Reading an Interface: Substitutions in a Minibinder for a HIT Domain-Containing Protein

Target, HIT domain-containing protein from Katanobacteria: MGVDMNDCIFCKIARGELHSYKIWENDDFVAFLSLYPETEGMTIVIPKEHIPSYFLEVDDEVVCELMIAAKEVARILDTKLDNVLRTKVVFEGLEIDHLHAKLYPKYRGAVPEQTGANMATEDVLKKIADKINN
Starting binder, a 74-residue minibinder: GLEEIIEEMKELFRSMNGQAGERRLEILEAAVEKGETAEEILERFRELAQERDEEADAWFAQYFEQRLEEEEQQ

Structure prediction before any mutation:
């Protein structure tokens, strides 16, 4: 296993070196559940290759490919989770320097948001991943 | 051991954008200087994730914990 000089935390997830609840994958991208979800089923989509997070410096083709991957994952979230109105997609990248999309399922009849997400428990993450994957 | 895992954490923090990594490096280095145990350091990162609403710190805590478990199996 080669050492990458810029071996970030999301690189470790993409390579399977750090455990995550993966819900979707293709040749170039992987999606996994957030450990700190603001909404149930909050998901992160990343390229498997390390690409820095400032998307204005990312090749347009890669931005488009990430958006297409995010769209496919959002389709999965909207259909597999109950009562989703639609999934919000956000490109942020302020802290972890690995290009990523954050996907937030928004639910019908949801009350106004509460501030302060909480770390998800293992049992909650397993249940959500099982619902999504079957 | 723990020293190796701490160096791994420092490299992860150095890979972050801007000043984000420097802040985490300062926290980790202070904990090490105080002689905090691996369990105390892990709890510190869990608390940071909760206090700051930061996804990154949740992943750092999970990585640190996973590496500690792997070292115990050696």
């Amino acid at each position: 296993m080669g050492v990458d000089m810029n071996d970030c935390i999301f690189c470790k997830i993409a390579r399977g070196e750090l455990h995550s609840y993966k819900i979707w994958e293709n040749d170039d991208f992987v999606a996994f559940l957030s450990l700190y979800p603001e909404t149930e089923g909050m998901t992160i989509v990343i390229p498997k290759e390390h690409i820095p997070s400032y998307f204005l410096e990312v090749d347009d083709e890669v931005v488009c490919e990430l958006m297409i991957a995010a769209k496919e994952v959002a389709r999965i979230l909207d259909t597999k989770l109950d009562n989703v109105l639609r999934t919000k997609v956000v490109f942020e990248g302020l802290e972890i320097d690995h290009l990523h999309a954050k996907l937030y399922p928004k639910y019908r009849g949801a009350v106004p948001e509460q501030t302060g997400a909480n770390m998800a428990t293992e049992d909650v993450l397993k249940k959500i991943a099982d619902k999504i994957n079957n | 051991g723990l020293e190796e895992i701490i160096e791994e954490m420092k490299e992860l923090f150095r890979s972050m954008n801007g000043q984000a990594g420097e802040r985490r490096l300062e926290i980790l280095e202070a904990a090490v200087e105080k002689g905090e145990t691996a369990e105390e350091i892990l709890e510190r990162f869990r608390e940071l994730a909760q206090e700051r609403d930061e996804e990154a710190d949740a992943w750092f805590a999970q990585y640190f914990e996973q590496r500690l478990e792997e070292e115990e199996q050696q």

Nothing here is measured in a laboratory: the structures and the effects on binding are all computational predictions.

1. Predict the outcome of R24Y/F60Y on complex formation with the target, relative to the working design, which at this point is the starting binder.
Result: Complex formation is predicted to be disfavoured, so the working design stays as it is. On helix 2, R24 forms a salt bridge with the target's E95, and Y24 makes no steady contact. On helix 4, residue 60 rests against the target's I9 before and after. Losing a positive charge opposite E95 probably hurts, although the binder's R52 now pairs with E95, and the two substitutions are not separated.

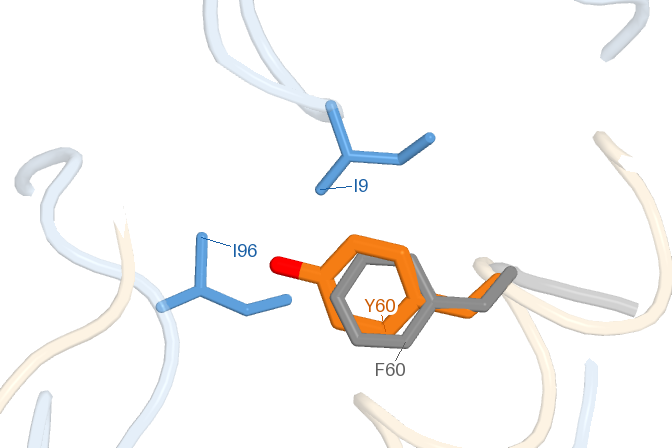
Close-up of F60Y near the target's I9 and I96, with the old side chain gray, the new one orange and the target's residues blue. The close-ups each come from a single predicted structure, whose polar contacts are dashed; a bond that most other predictions lack is treated as absent in the text.

2. How would D53T/A56W change the interaction with the target?
Result: It would weaken it greatly, according to the prediction, and the working design is kept. In the loop before helix 4, D53 hydrogen-bonds to the target's Y36, while T53 hardly meets it. On helix 4, A56 touches I96, and W56 adds F10 and E95. More contact does not mean better binding here. Perhaps the large tryptophan fits poorly where a small alanine sat, but the pair cannot be split.

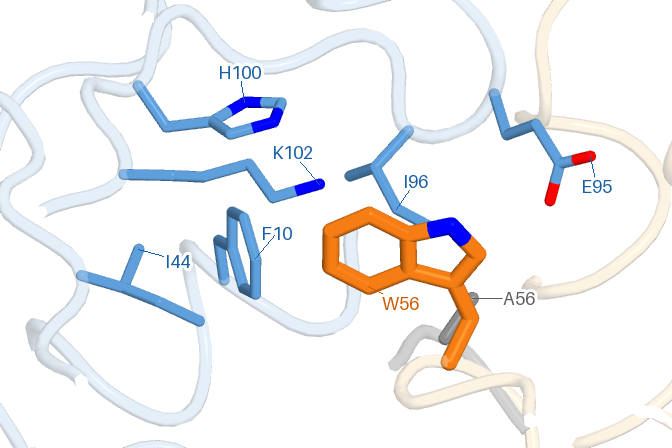
Close-up of A56W with the target's F10, I44, E95, I96, H100 and K102.

3. If S15Q/N17D/Q66R were the only difference from the working design, would binding remain the same?
Result: No, it would decrease by a large margin, as modelled, and the substitutions are dropped. At the end of helix 1, Q15 gains hydrogen bonds to the backbone of the target's D7 and C8. In the next loop, N17 loses its side-chain bonds to S53 and to the backbone of G93 and L94, and D17 sits near D97, a like charge. On helix 4, R66 gives up Q66's bonds to the backbone of E17 and H19. The repulsion between acids is a likely contributor, though not an isolated one.

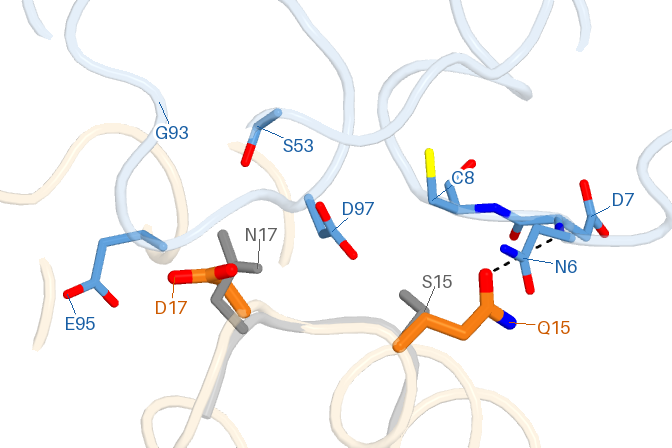
Close-up of S15Q and N17D with the target's N6, D7, C8, S53, G93, E95 and D97.

4. When you have a moment, I would like to know how the S15W/D53S variant compares with the working design in its affinity for the target.
Result: It is predicted to match the working design closely, and it is not carried forward. W15, on helix 1, extends S15's contact with the target's C8 to N6, D7 and H50. S53, in the loop before helix 4, still touches Y36 but loses D53's hydrogen bond. A gain at one site may offset a loss at the other, but the contacts cannot settle that.

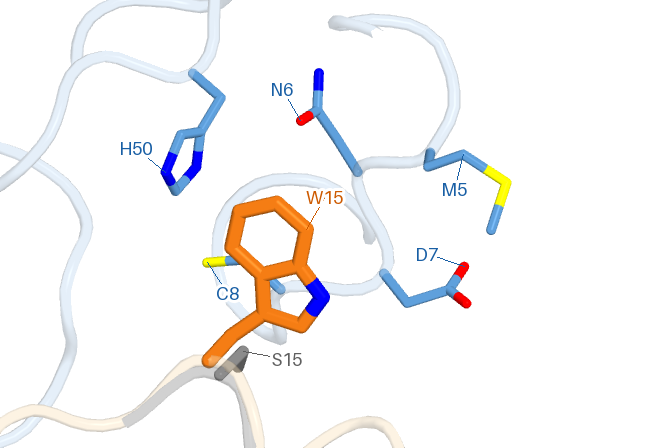
Close-up of S15W with the target's M5, N6, D7, C8 and H50.

5. Sorry for my English, but I want to ask: after the S15H/A49Y/D53M mutation, is the binding to the target going down?
Result: Yes, it is expected to go down, and the working design is unchanged. H15 trades C8 for the target's V3, D4 and D7. On helix 3, Y49 keeps M119 but loses A49's backbone hydrogen bond to Y36, and neighbouring Q50 loses its own. M53 touches Y36 without D53's hydrogen bond. The lost polar contacts are a plausible cause, shared among three substitutions.

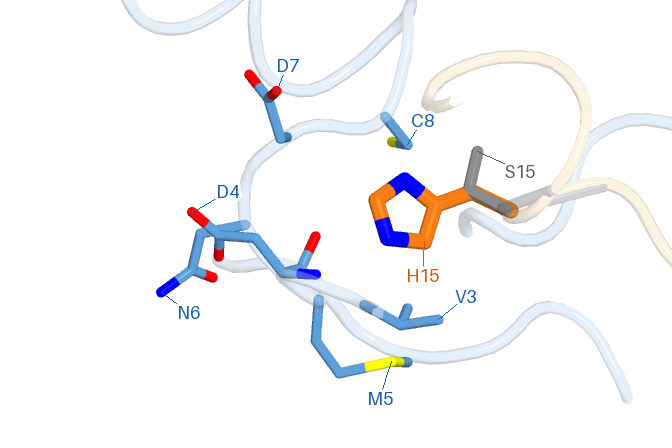
Close-up of S15H with the target's V3, D4, M5, N6, D7 and C8.

6. I would like to ask, if you don't mind, whether N17E/F60L/Q66E is bad news for the binding of the binder.
Result: Yes, it is bad news by prediction, and the working design stands. E17 keeps the backbone pairing with the target's E95 but loses N17's side-chain hydrogen bonds, and its negative charge lies near D97. L60 has little hold on I9, and E66 keeps only the bond to the backbone of H19. Like charges probably contribute, but three changes share the result.

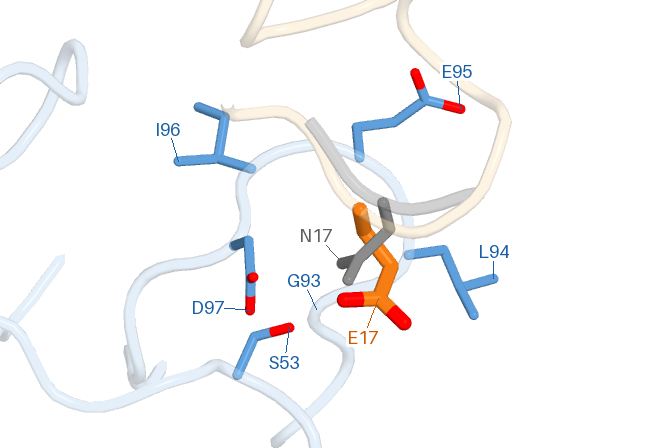
Close-up of N17E with the target's S53, G93, L94, E95, I96 and D97.

7. Predict the outcome of N17Y/Q62W on complex formation with the target.
Result: Complex formation is predicted to be disfavoured, and both substitutions are discarded. Y17, in the loop after helix 1, still touches the target's L94 and D97 but loses N17's side-chain hydrogen bonds. On helix 4, W62 spreads over L18, H19, Y21, L35 and E122, well beyond Q62's reach. That added surface does not rescue the pair, which suggests that the lost polar bonds matter.

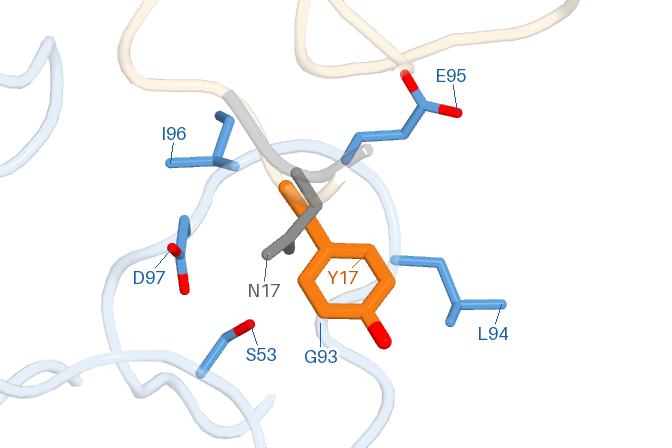
Close-up of N17Y with the target's S53, G93, L94, E95, I96 and D97.

8. How would F60L/Y63L change the interaction with the target?
Result: It would weaken it, the prediction says, and the working design is retained. Both residues are on helix 4. L60 loses most of F60's contact with the target's I9, while L63 still meets I9, K12 and L18 as Y63 does. The binder's E8 even gains a salt bridge with K12. Losing two aromatic side chains is a reasonable explanation, but their shares are unknown.

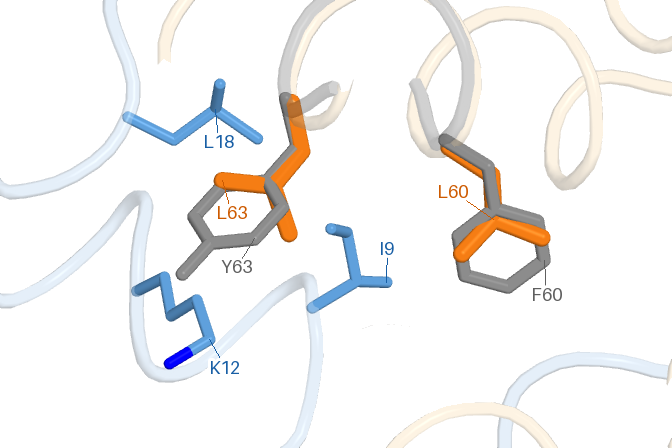
Close-up of F60L and Y63L with the target's I9, K12 and L18.

9. If W59I were the only difference from the working design, would binding remain the same?
Result: No, it would decrease, as computed, and W59 is kept. This helix 4 tryptophan fills a greasy patch made by the target's I13, L18, S20, F32 and L35. I59 reaches only I9. With a single substitution, the effect belongs to this position: isoleucine is probably too small to cover the patch.

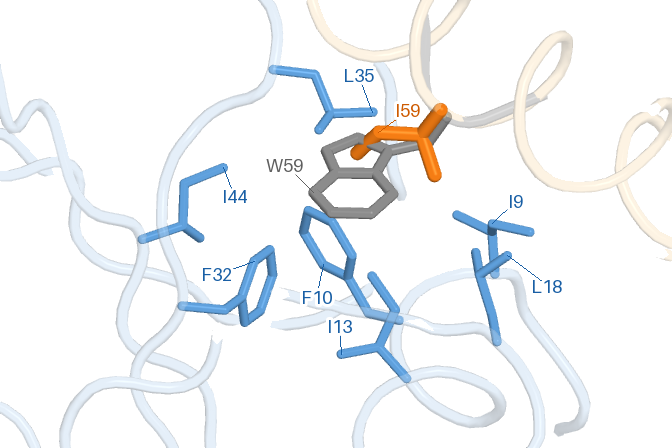
Close-up of W59I with the target's I9, F10, I13, L18, F32, L35 and I44.

10. When you have a moment, I would like to know how the L12W/Q50Y/E54W variant compares with the working design in its affinity for the target.
Result: It is predicted to fall far short, and the working design is kept. Before the change, L12 on helix 1 meets the target's C8, I9 and K12, Q50 on helix 3 hydrogen-bonds to Y36 and N118, and E54 in the loop sits near E95. Afterwards the model gives no reliable placement of the binder, so new contacts cannot be read and no single substitution can be blamed.

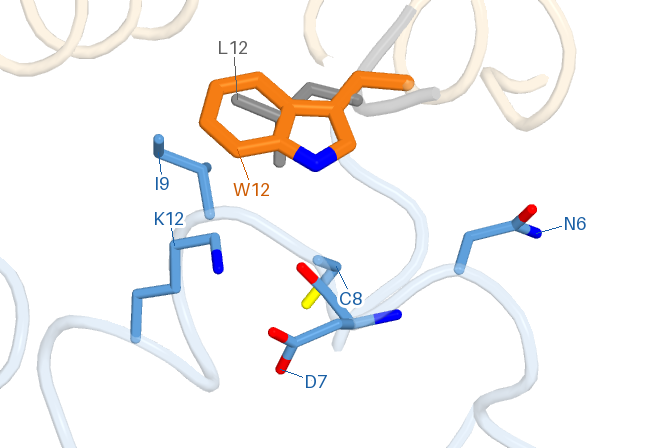
Close-up of L12W with the target's N6, D7, C8, I9 and K12.

11. Sorry for my English, but I want to ask: after the D53R mutation, is the binding to the target going down?
Result: No, it is predicted to go up instead, and D53R becomes part of the working design. R53 still rests on the target's Y36 but gives up D53's hydrogen bond, and A49 and Q50 lose their backbone bonds to Y36. The binder's R52 gains a salt bridge with E95. The contacts explain the gain only partly; a long, positively charged side chain may suit the aromatic Y36.

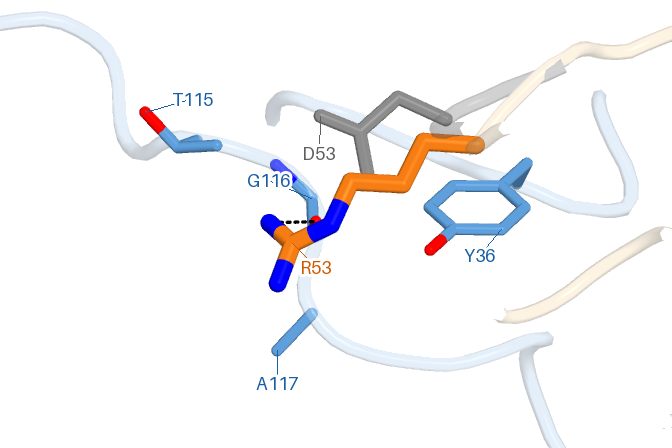
Close-up of D53R with the target's Y36, T115, G116 and A117.

12. I would like to ask, if you don't mind, whether R53K/A58H/F60L is bad news for the binding of the binder.
Result: Yes, it is expected to be bad news, and R53 stays. K53 still touches the target's Y36, H58 on helix 4 adds Y36 to A58's contacts with L35 and M119, and L60 still meets I9. Q50 loses its hydrogen bond to N118. These small shifts do not clearly explain the drop, and the three substitutions remain entangled.

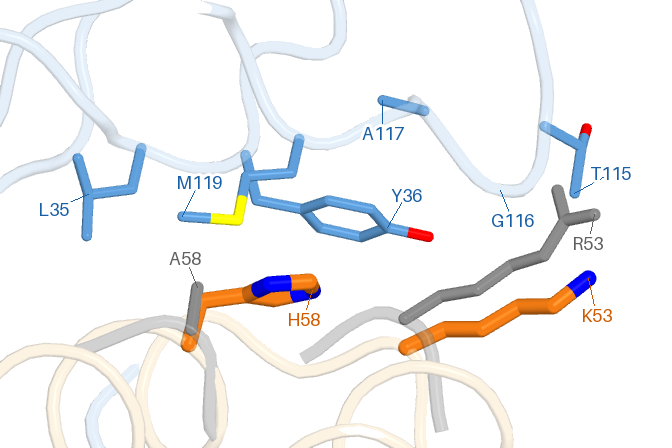
Close-up of R53K and A58H with the target's L35, Y36, T115, G116, A117 and M119.

13. Predict the outcome of S15T/A49V on complex formation with the target.
Result: Complex formation is predicted to be favoured, and both substitutions join the working design. T15 keeps S15's contact with the target's C8 and adds V3 and M5, while neighbouring R14 also reaches V3. On helix 3, V49 sits firmly against Y36, which A49 only grazed. Slightly larger, greasier side chains probably suit these spots, though the pair shares the credit.

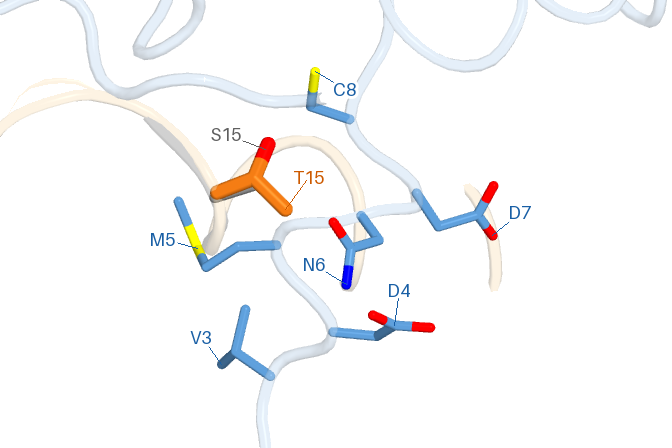
Close-up of S15T with the target's V3, D4, M5, N6, D7 and C8.

14. How would M9V/F60L change the interaction with the target?
Result: It would weaken it, by prediction, and neither substitution is adopted. Residue 9, on helix 1, has no steady contact with the target before or after. L60 only grazes I9, where F60 sits firmly. The smaller, non-aromatic side chain at 60 is the likelier cause, but M9V is not ruled out.

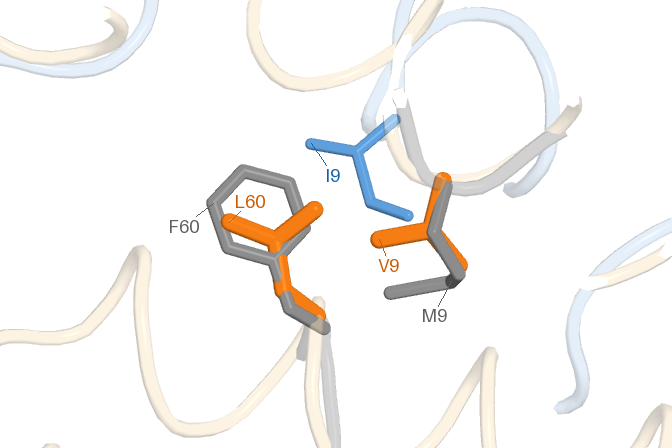
Close-up of M9V and F60L with the target's I9.

15. If E11R/Y63L were the only difference from the working design, would binding remain the same?
Result: No, it would decrease, the model suggests, and the pair is set aside. On helix 1, E11 grazes the target's M1, G2 and V3, and R11 grazes D7. L63 keeps Y63's contacts with I9, K12 and L18. Elsewhere T15 loses M5 and C8, and N17 loses its bond to the backbone of L94. Those losses may matter, but which substitution causes them is unclear.

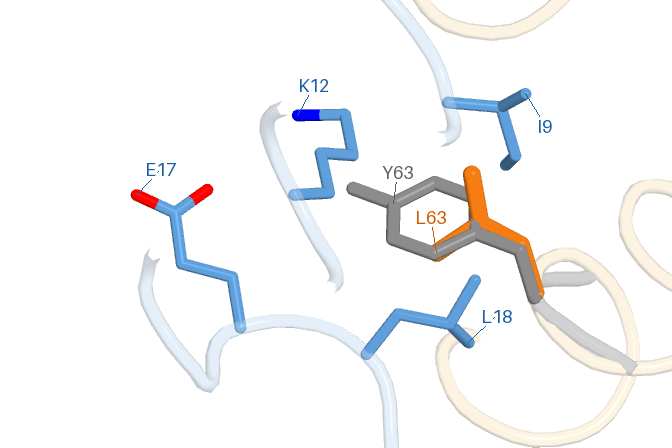
Close-up of Y63L with the target's I9, K12, E17 and L18.

16. When you have a moment, I would like to know how the E11R/W59L variant compares with the working design in its affinity for the target.
Result: It is predicted to fall far short, and W59 remains. L59 touches the target's I9, F10, I13 and L35 but loses W59's contacts with L18, S20 and F32. R11 makes no steady contact. Leucine is greasy but smaller than tryptophan, which probably leaves the patch less well filled, though E11R may add to the loss.

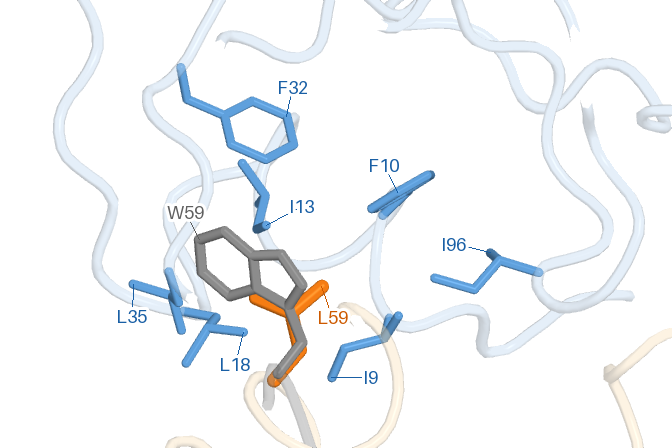
Close-up of W59L with the target's I9, F10, I13, L18, F32, L35 and I96.

17. Sorry for my English, but I want to ask: after the F45L/E54S/Q62A mutation, is the binding to the target going down?
Result: No, it is predicted to go up instead, and all three substitutions enter the working design. Residue 45, on helix 3, has no steady contact either way. In the loop, E54 sits near the target's E95, a like charge, while S54 hydrogen-bonds to it. A62 gives up most of Q62's contact with L35. Relieving the repulsion at E95 is a likely help, but the trio is not separated.

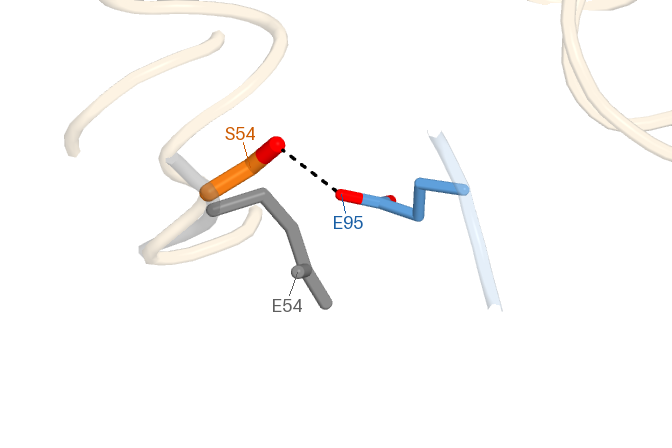
Close-up of E54S with the target's E95.

18. I would like to ask, if you don't mind, whether N17H/A56L/Y63F is bad news for the binding of the binder.
Result: Yes, it is predicted to be very bad news, and the working design is unchanged. H17 still touches the target's L94 and E95 but loses N17's hydrogen bonds to S53 and to the backbone of G93, L94 and I96, as well as the backbone pairing with E95. L56 and F63 keep the contacts of A56 and Y63. The lost hydrogen bonds are the clearest candidate, though not an isolated one.

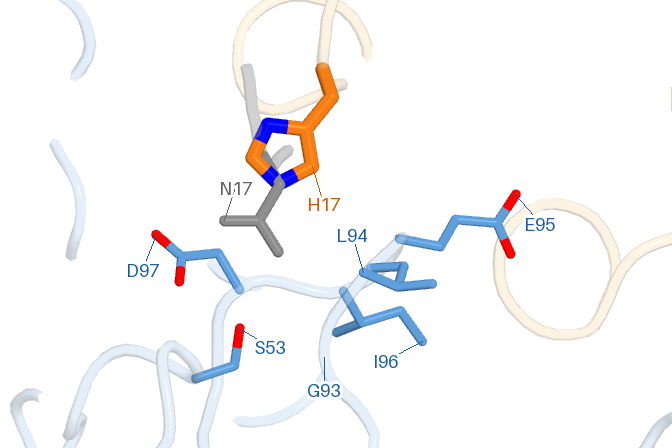
Close-up of N17H with the target's S53, G93, L94, E95, I96 and D97.

The best design overall is the working design from step 17. It carries S15T, F45L, A49V, D53R, E54S and Q62A, and is predicted to bind far better than the starting binder.

Final binder: GLEEIIEEMKELFRTMNGQAGERRLEILEAAVEKGETAEEILERLRELVQERRSEADAWFAAYFEQRLEEEEQQ

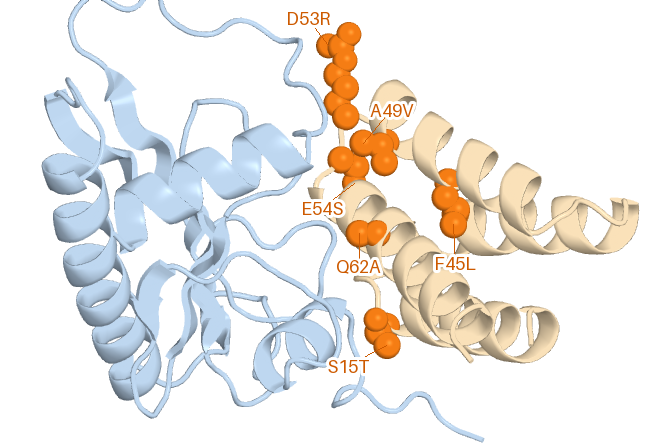
The whole final complex, with the target pale blue, the binder pale orange and the side chains that differ from the start shown as orange spheres.

What this target wants from a binder

The predictions favor a large aromatic side chain at 59, over the target's I13, L18, F32 and L35. Isoleucine alone weakens binding there, and leucine does badly alongside E11R. Nearby, F60 on I9 and Y63 on I9, K12 and L18 are best kept: every replacement tried at either position lowers the prediction, always in company with other changes.

At 17, the predictions favor asparagine, whose side chain bonds to S53 and to the backbone around G93 and L94. Aspartate, glutamate, tyrosine and histidine all come with losses, again never alone. Q66 likewise bonds to the backbone of E17 and H19, and both charged replacements there appear in weakened designs.

Around E95 and D97, the advice is to avoid added negative charge. R24 pairs with E95, and S54 bonds to it where glutamate sat too close. Arginine at 53, beside Y36, is the one gain seen from a single substitution.

Modest side chains suit the edges: threonine at 15 and valine at 49 arrive together in an improved design, while larger replacements there bring no gain. Alanine at 56 is best left small, since tryptophan and leucine both accompany large losses. Extra contact alone is a poor guide, as the tryptophans at 56 and 62 show.